# Design review: an antibody Fv against a BrnT family toxin

The starting design was an antibody Fv modelled against a BrnT family toxin, with all six CDR loops touching the target.

Target sequence: MGFQWDLEKDAANQAKHLIGFRQAAEIFRGFRLTREDTRRDDGERRFIALGEYDNAVLRVVYTLRDGDIRIISAWKASRHDRKVYATARKARPV

Starting design: VH: QVQLQESGPGLVKPSQTLSLTCSFSGFSLSTFGVAVGWIRQPSGKGLEWLAHIFRSDRKYYNPSLKSRLTISKDTSKNQVSLKITSVTAADTAVYFCAHINDKYGKLEYWGQGTLVTVSS VL: DIQMTQSTSSLSASVGDRVTITCRASQSFNNFLNWYQQKPGKAVKLLIYYASRLQSGVPSRFSGSGSGTDYTLTISSLQQEDFATYFCQQDNLTTITFGQGTKLEIK

Computed backbone of the complex, before any changes:
């Protein structure tokens, strides 16, 4: 499983959210709560994942391209999202 | 002022376990996205990454050496330790510890290194 | 495993010269390519990170460029203190790999 991203979007995400896409990629190595984002229909399937990096829950928006994960945006999860993640984490141990 | 200092035995006999400690100041392992790692350099050779560890206790090891390596931390003492089992002459090297900024995977600050010689 | 190759092991140059050191990765990975300087008896110093970003406190005569698999470190006007060994380094998210190093010597 490989990762892709736009280098300019990574830099903007680092400046705005203080999260780099390399850090966001780490959530795909463990438990994550994933759903498809159906709020837009622009012909590209987008997904939202909640997962852990370095004892923080990250929210990562991504697509799938040629068997790779293409990261679009990432930030630390809100208090609400952290609670959703924690509930799902308890139901799905390790 | 970020500083890291390695300490180790200087001399280790073959087949024994090499134990190294990195003591640091100017940052804490409780810092988000920071790791401390170990790199070695045999005399006249290149640099070889060994392992690193995050505040979450997530650990990464060089795959070629993973079976012989154990990295650990003591956050309250600002220390990170490495053990290498079953040492041979090939483990003779200068050992460095380094602060890693994981946002860019950069080894931002390094210690001065400590020489470990494996000899009978 | 990603391998990092610095095709030149040694370069001779004079003070004032423009010097270019190259590094090739065995596969492409998102510009997580960093450059380091090593002098005997000194701590290793980070110069360039994310292929082209200058680390704080590093003189502006150092620059980095490249993408994909091919990267360069350039010293625009070589100074006496720049004679050292230079390493490239990549992080592929699970492992860290260094190039073999390029020693820059006085001509």
């Amino acid at each position: 499983m490989g990762f892709q991203w736009d280098l300019e979007k990574d830099a903007a995400n680092q400046a705005k959210h203080l999260i780099g896409f390399r850090q966001a990629a780490e959530i795909f190595r463990g438990f994550r709560l994933t759903r498809e984002d159906t709020r837009r229909d622009d012909g590209e399937r987008r997904f939202i994942a909640l997962g852990e990096y370095d004892n923080a829950v990250l929210r990562v928006v991504y697509t799938l391209r040629d068997g790779d994960i293409r990261i679009i945006s990432a930030w630390k999860a809100s208090r609400h999202d952290r609670k959703v993640y924690a509930t799902a984490r308890k139901a799905r141990p390790v | 002022q970020v500083q890291l200092q390695e300490s180790g035995p200087g001399l280790v006999k073959p087949s024994q376990t090499l134990s190294l400690t990195c003591s640091f100041s100017g940052f804490s392992l409780s810092t988000f996205g920071v790791a401390v790692g170990w790199i070695r350099q045999p005399s006249g050779k290149g640099l070889e990454w060994l392992a690193h560890i995050f505040r979450s206790d997530r650990k990464y090891y060089n795959p070629s050496l993973k079976s012989r390596l154990t990295i650990s931390k003591d956050t309250s003492k600002n220390q990170v330790s490495l053990k290498i089992t079953s040492v041979t002459a090939a483990d003779t090297a200068v050992y460095f510890c380094a602060h890693i900024n994981d946002k860019y995977g950069k080894l931002e600050y390094w210690g001065q290194g400590t020489l470990v010689t494996v000899s009978s | 495993d990603i391998q990092m190759t610095q095709s030149t092991s040694s370069l001779s140059a004079s003070v004032g010269d423009r010097v270019t050191i190259t590094c090739r990765a065995s596969q492409s990975f998102n510009n997580f390519l960093n450059w380091y300087q090593q002098k005997p008896g000194k701590a290793v110093k980070l110069l360039i990170y994310y292929a082209s970003r200058l680390q704080s406190g590093v003189p502006s005569r150092f620059s980095g460029s490249g993408s994909g698999t091919d990267y360069t470190l350039t010293i625009s006007s070589l100074q006496q203190e720049d004679f050292a060994t230079y390493f490239c380094q990549q992080d592929n998210l699970t492992t860290i790999t260094f190039g073999q190093g390029t020693k820059l010597e006085i001509k």

The structures and the effect of every mutation were inferred from computational predictions, not measured. Binder residues are labelled VH or VL, and numbering is sequential along each chain.

Target R22, on a helix, formed salt bridges with VH D102 and VL D91. On one side, CDR-H1 and CDR-H2 gathered around target Y53 and D54. On the other, VL covered target F3, W5 and L7 and hydrogen-bonded to D10 and Q14.

## 1. VH positions 58 and 102

R to L at VH position 58 with D to E at VH position 102 gave far weaker predicted binding than the running best, the starting design. VH R58 had sat near the like charge of target R29, while VH D102 had bonded to target R22 and Y53. The variant could not be placed reliably. The longer glutamate may have upset those bonds, but neither mutation was tested alone.

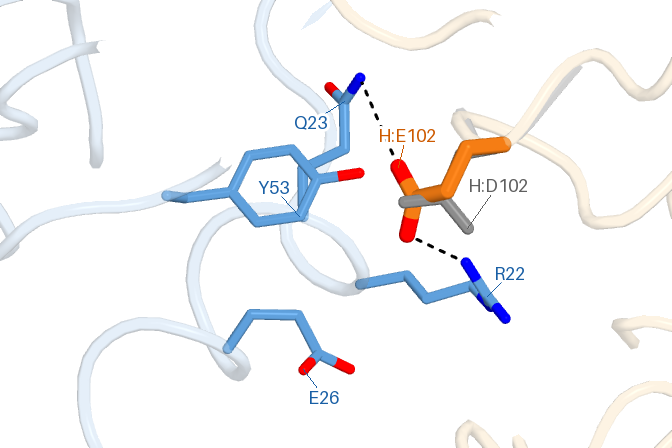
D to E at VH position 102, with the old side chain gray, the new one orange, and target R22, Q23, E26 and Y53 blue. Only one of the repeated predictions is pictured each time, with dashes for its possible hydrogen bonds; the discussion ignores those that don't recur across predictions.

## 2. VH position 56 and VL position 50

With S to H at VH position 56 and Y to T at VL position 50, binding was expected to fall far below the running best. VH S56 had rested against target D54, and VL Y50 had hydrogen-bonded to target D10. No dependable pose emerged. Threonine may have been too short to reach, or histidine too bulky.

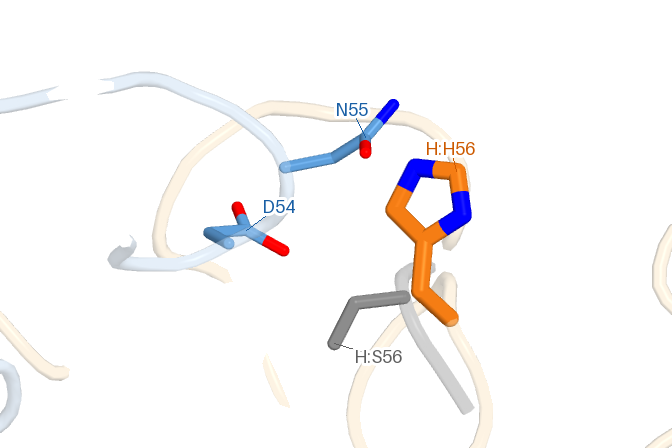
S to H at VH position 56, with target D54 and N55.

## 3. VH position 58 and VL position 30

Following R to E at VH position 58 and N to D at VL position 30, the target was predicted to be bound far worse than by the running best. VL N30 had lain against target W5. Reversing the charge near target R29 might have offered an attraction, but the resulting pose was too uncertain to explain the loss.

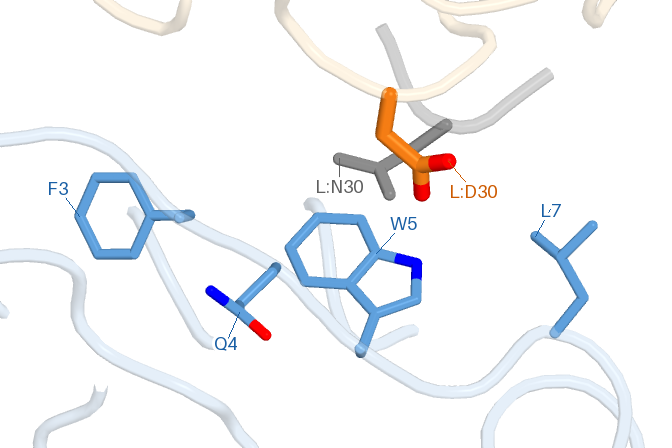
N to D at VL position 30, with target F3, Q4, W5 and L7.

## 4. VH position 33 and VL position 31

The sequence containing G to E at VH position 33 and N to P at VL position 31 was modelled as binding far more loosely. The VH G33 backbone had hydrogen-bonded to target D54, and VL N31 had touched target L7. The new arrangement was unresolved. Glutamate could have repelled the target aspartate, and proline could have distorted CDR-L1.

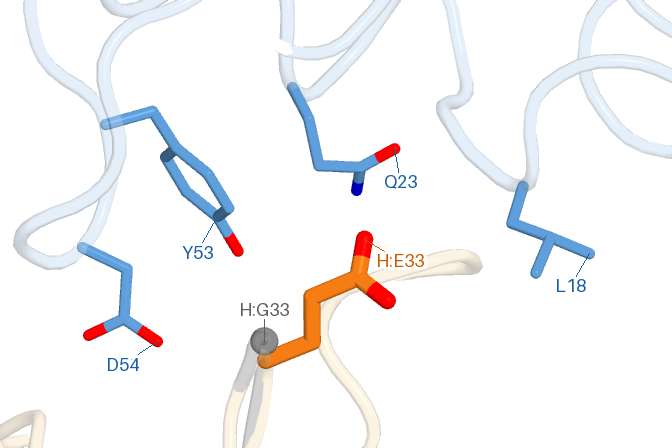
G to E at VH position 33, with target L18, Q23, Y53 and D54.

## 5. VL position 93

L to V at VL position 93 gave weaker predicted binding than the running best. Leucine had packed against target F3 and R22. Valine yielded no trustworthy pose, perhaps because its shorter side chain could not span the two.

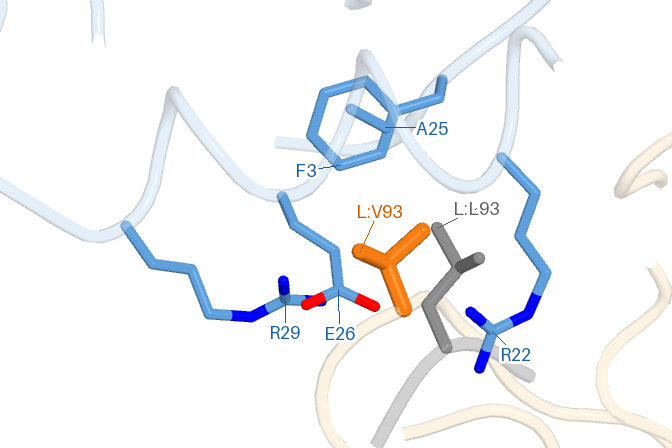
L to V at VL position 93, with target F3, R22, A25, E26 and R29.

## 6. VH positions 101 and 105

With N to D at VH position 101 and G to A at VH position 105, binding was expected to increase, and this design became the running best. VH position 101 had no lasting target contact before or after. Alanine packed against target R22, which glycine had only grazed, although VL D91 lost its packing there. The added methyl may have filled a gap or steadied CDR-H3, but the two mutations were not separated.

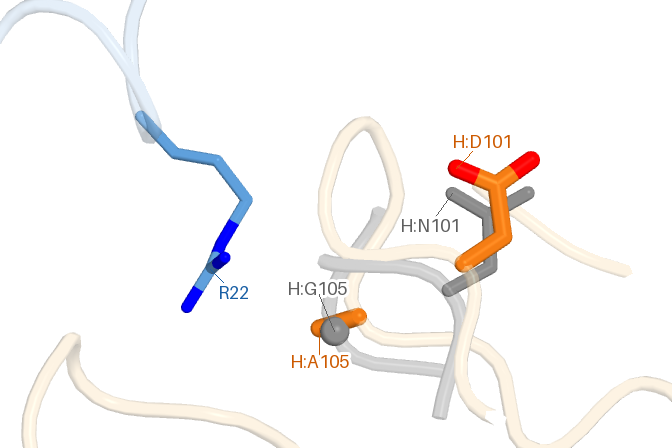
G to A at VH position 105 and N to D at VH position 101, with target R22.

## 7. VH position 106 and VL position 30

Following K to V at VH position 106 and N to S at VL position 30, the target was predicted to be bound about as well as by the running best. Neither was kept. VH position 106 still made no consistent contact, and serine met target W5 as asparagine had.

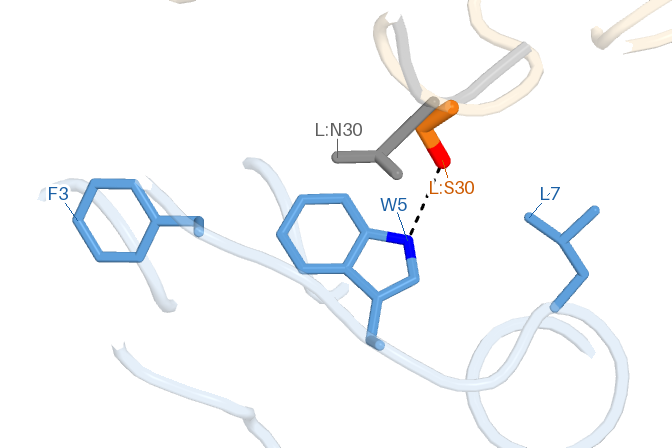
N to S at VL position 30, with target F3, W5 and L7.

## 8. VL position 30

The sequence containing N to D at VL position 30, this time as the only new mutation, was predicted to bind more loosely. Aspartate kept the packing on target W5, hydrogen-bonded to it and reached target L7. These gains did not explain the result; placing a charge against a hydrophobic patch may have cost more than they returned.

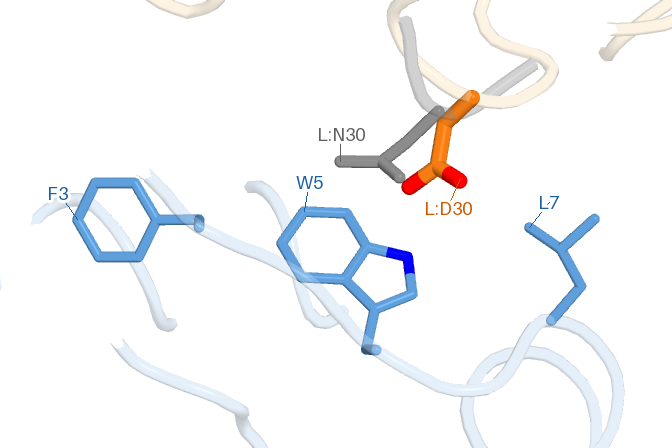
N to D at VL position 30, with target F3, W5 and L7.

## 9. VH position 54 and VL position 30

F to M at VH position 54 with N to F at VL position 30 gave stronger predicted binding than the running best, and both were carried forward. Flexible methionine settled against target Y53 and D54, which the old ring had only brushed. VL F30 extended its contact from target W5 to Q4 and L7, plausibly suiting that largely nonpolar surface. VH K103 stopped packing on target Q14. Either mutation, or both, could have supplied the gain.

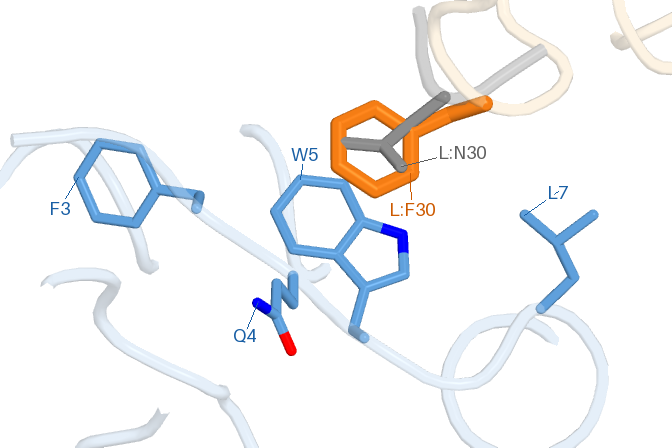
N to F at VL position 30, with target F3, Q4, W5 and L7.

## 10. VH position 105 and VL position 93

With A to Y at VH position 105 and L to W at VL position 93, binding was expected to decrease from the running best. Tyrosine leaned on target R22, which alanine by then scarcely reached, and tryptophan added target A25 to F3 and R22. Other contacts appeared, but VH Y60 lost its hydrogen bond to target E26, VH D102 its backbone bond to target R22, and VH M54 its packing on target Y53. The larger rings may have shifted the interface.

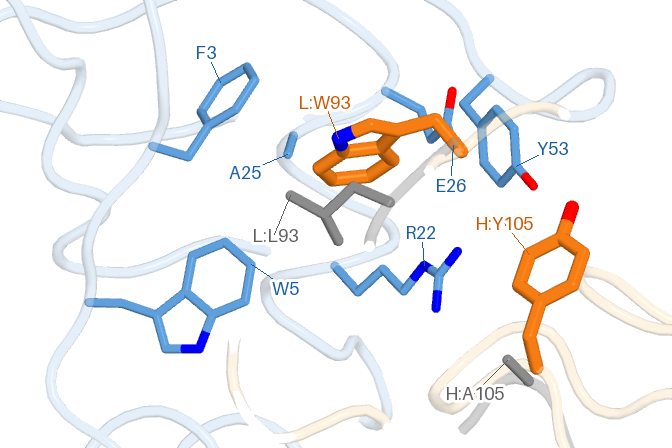
L to W at VL position 93 and A to Y at VH position 105, with target F3, R22, A25 and their neighbours.

## 11. VH position 103 and VL position 93

Following K to F at VH position 103 and L to W at VL position 93, the target was predicted to be bound far worse than by the running best. Phenylalanine kept lysine's contact with target Q23 and added Q14, I19 and G20, while tryptophan again reached target A25. The broader packing left the loss unexplained, though an aromatic ring may have suited the polar glutamines poorly.

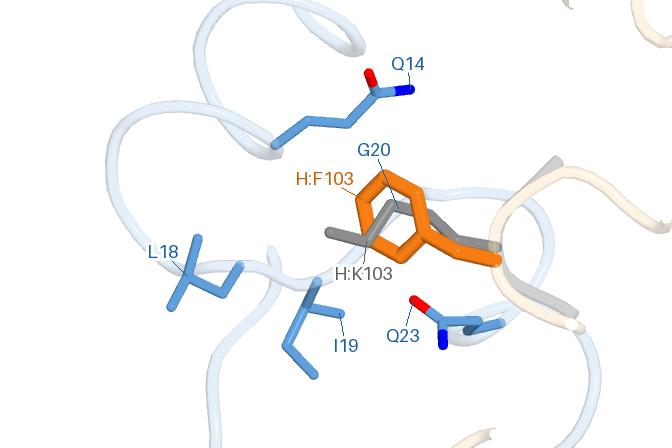
K to F at VH position 103, with target Q14, L18, I19, G20 and Q23.

## 12. VL position 32

The sequence containing F to Y at VL position 32 was modelled as binding more tightly and became the running best. The ring stayed on target R22 and traded W5 for D10, while new hydrogen bonds reached target D10 and Q14. The added hydroxyl probably accounted for the gain. Nearby, VL N31 gained contact with target L7 and VL Y50 with target Q14, while VH Y104 lost its hydrogen bond to that glutamine.

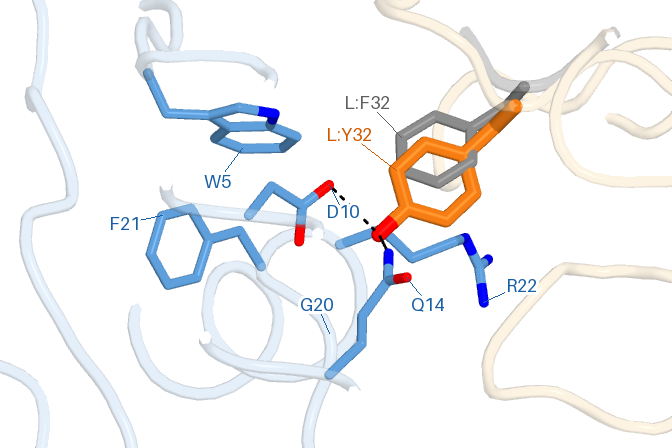
F to Y at VL position 32, with target W5, D10, Q14 and R22.

## 13. VH position 103

K to N at VH position 103 gave far weaker predicted binding than the running best. There, lysine lay along target Q14, L18 and Q23 and hydrogen-bonded to the Q14 backbone. Asparagine retained only target Q23 and bonded to the G20 backbone instead. Lysine's reach, and perhaps its charge, appeared to matter.

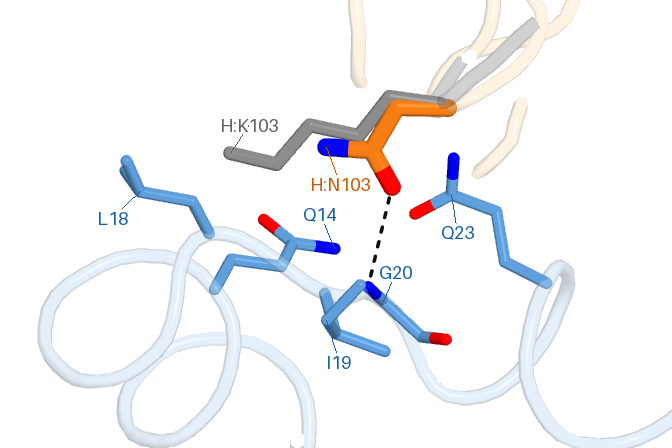
K to N at VH position 103, with target Q14, L18, G20 and Q23.

## 14. VL position 32

With Y to W at VL position 32, binding was expected to drop far below the running best. Tryptophan packed against target W5 and R22, as phenylalanine had, but lost the hydrogen bonds to target D10 and Q14. VH Y104 regained its bond to target Q14, while VL L93 lost a backbone bond to target R29. The missing hydroxyl and extra bulk may both have contributed.

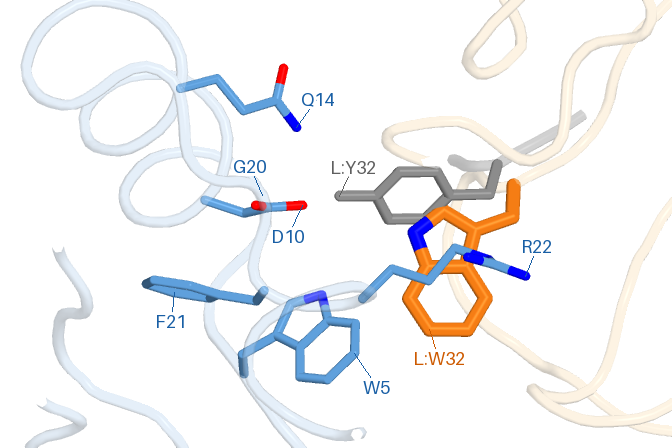
Y to W at VL position 32, with target W5, D10, Q14 and R22.

## 15. VH positions 60 and 103

Following Y to N at VH position 60 and K to H at VH position 103, the target was predicted to be bound worse than by the running best. VH N60 lost the hydrogen bond to target E26 and merely skimmed R29. VH H103 bonded to target Q23 but gave up Q14 and L18. Both replacements may have been too short, despite contacts gained by VH Y104 and VL L93.

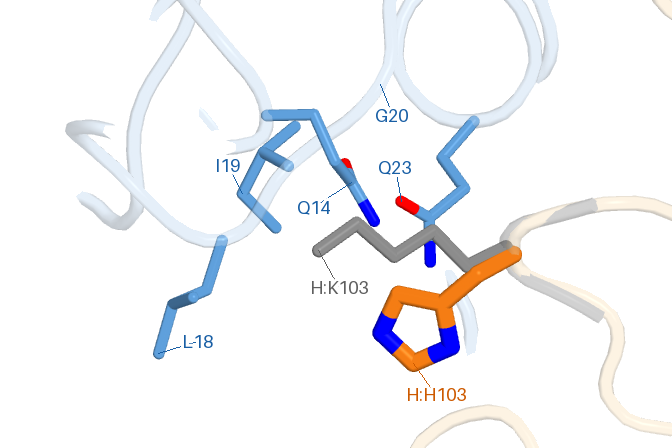
K to H at VH position 103, with target Q14, L18 and Q23.

## 16. VH position 55

The sequence containing R to K at VH position 55 was predicted to bind about as tightly as the running best and was not kept. Lysine lost the salt bridge to target D54 but preserved the packing and the bond to its backbone. New hydrogen bonds to that aspartate, from the VH K55 backbone and VH S56, may have compensated.

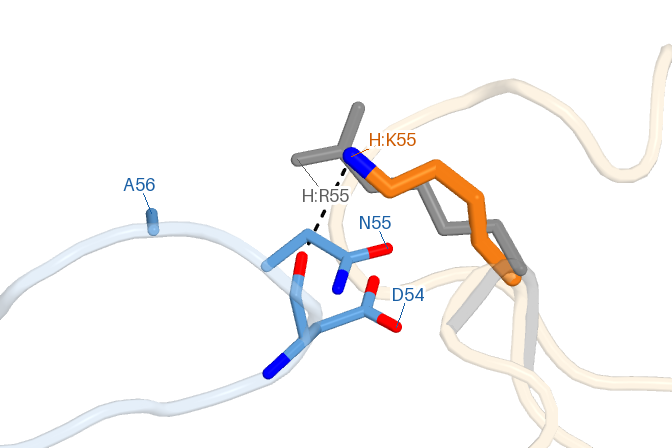
R to K at VH position 55, with target D54, N55 and A56.

## The final design and what the target favored

Design 12 was best overall, with a confidently modelled interface and far stronger predicted binding than the start. In VH it carried F to M at position 54, N to D at position 101 and G to A at position 105. In VL it carried N to F at position 30 and F to Y at position 32.

Final design: VH: QVQLQESGPGLVKPSQTLSLTCSFSGFSLSTFGVAVGWIRQPSGKGLEWLAHIMRSDRKYYNPSLKSRLTISKDTSKNQVSLKITSVTAADTAVYFCAHIDDKYAKLEYWGQGTLVTVSS VL: DIQMTQSTSSLSASVGDRVTITCRASQSFFNYLNWYQQKPGKAVKLLIYYASRLQSGVPSRFSGSGSGTDYTLTISSLQQEDFATYFCQQDNLTTITFGQGTKLEIK

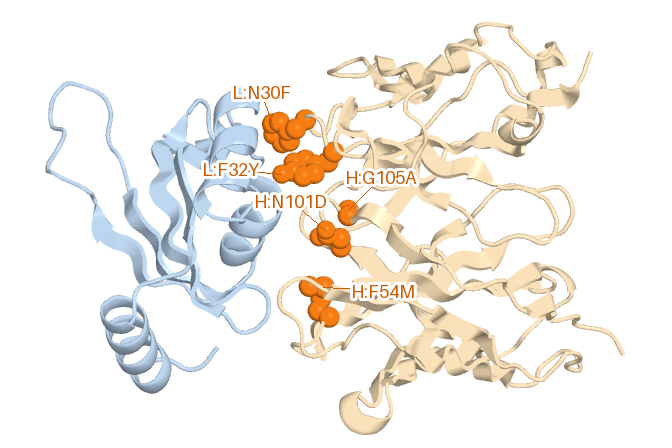
The final complex, with the target pale blue, the binder pale orange and the mutated side chains as orange spheres.

The predictions favored designs that kept acidic VH D102 and VL D91 on target R22, with VH F32, G33, M54, S56 and a basic residue at position 55 around target Y53 and D54. The clearest preferences were tyrosine at VL position 32 for target D10 and Q14, lysine at VH position 103 along target Q14, L18 and Q23, and leucine over valine at VL position 93. Phenylalanine at VL position 30, methionine at VH position 54, and aspartate and alanine at VH positions 101 and 105 were favored only in paired mutations.

The predictions argued against aspartate beside target W5, replacing VH K103, and tryptophan at VL position 32 or, less certainly, 93. They favored side chains matched in length and polarity to their patch over those that simply touched more of the target.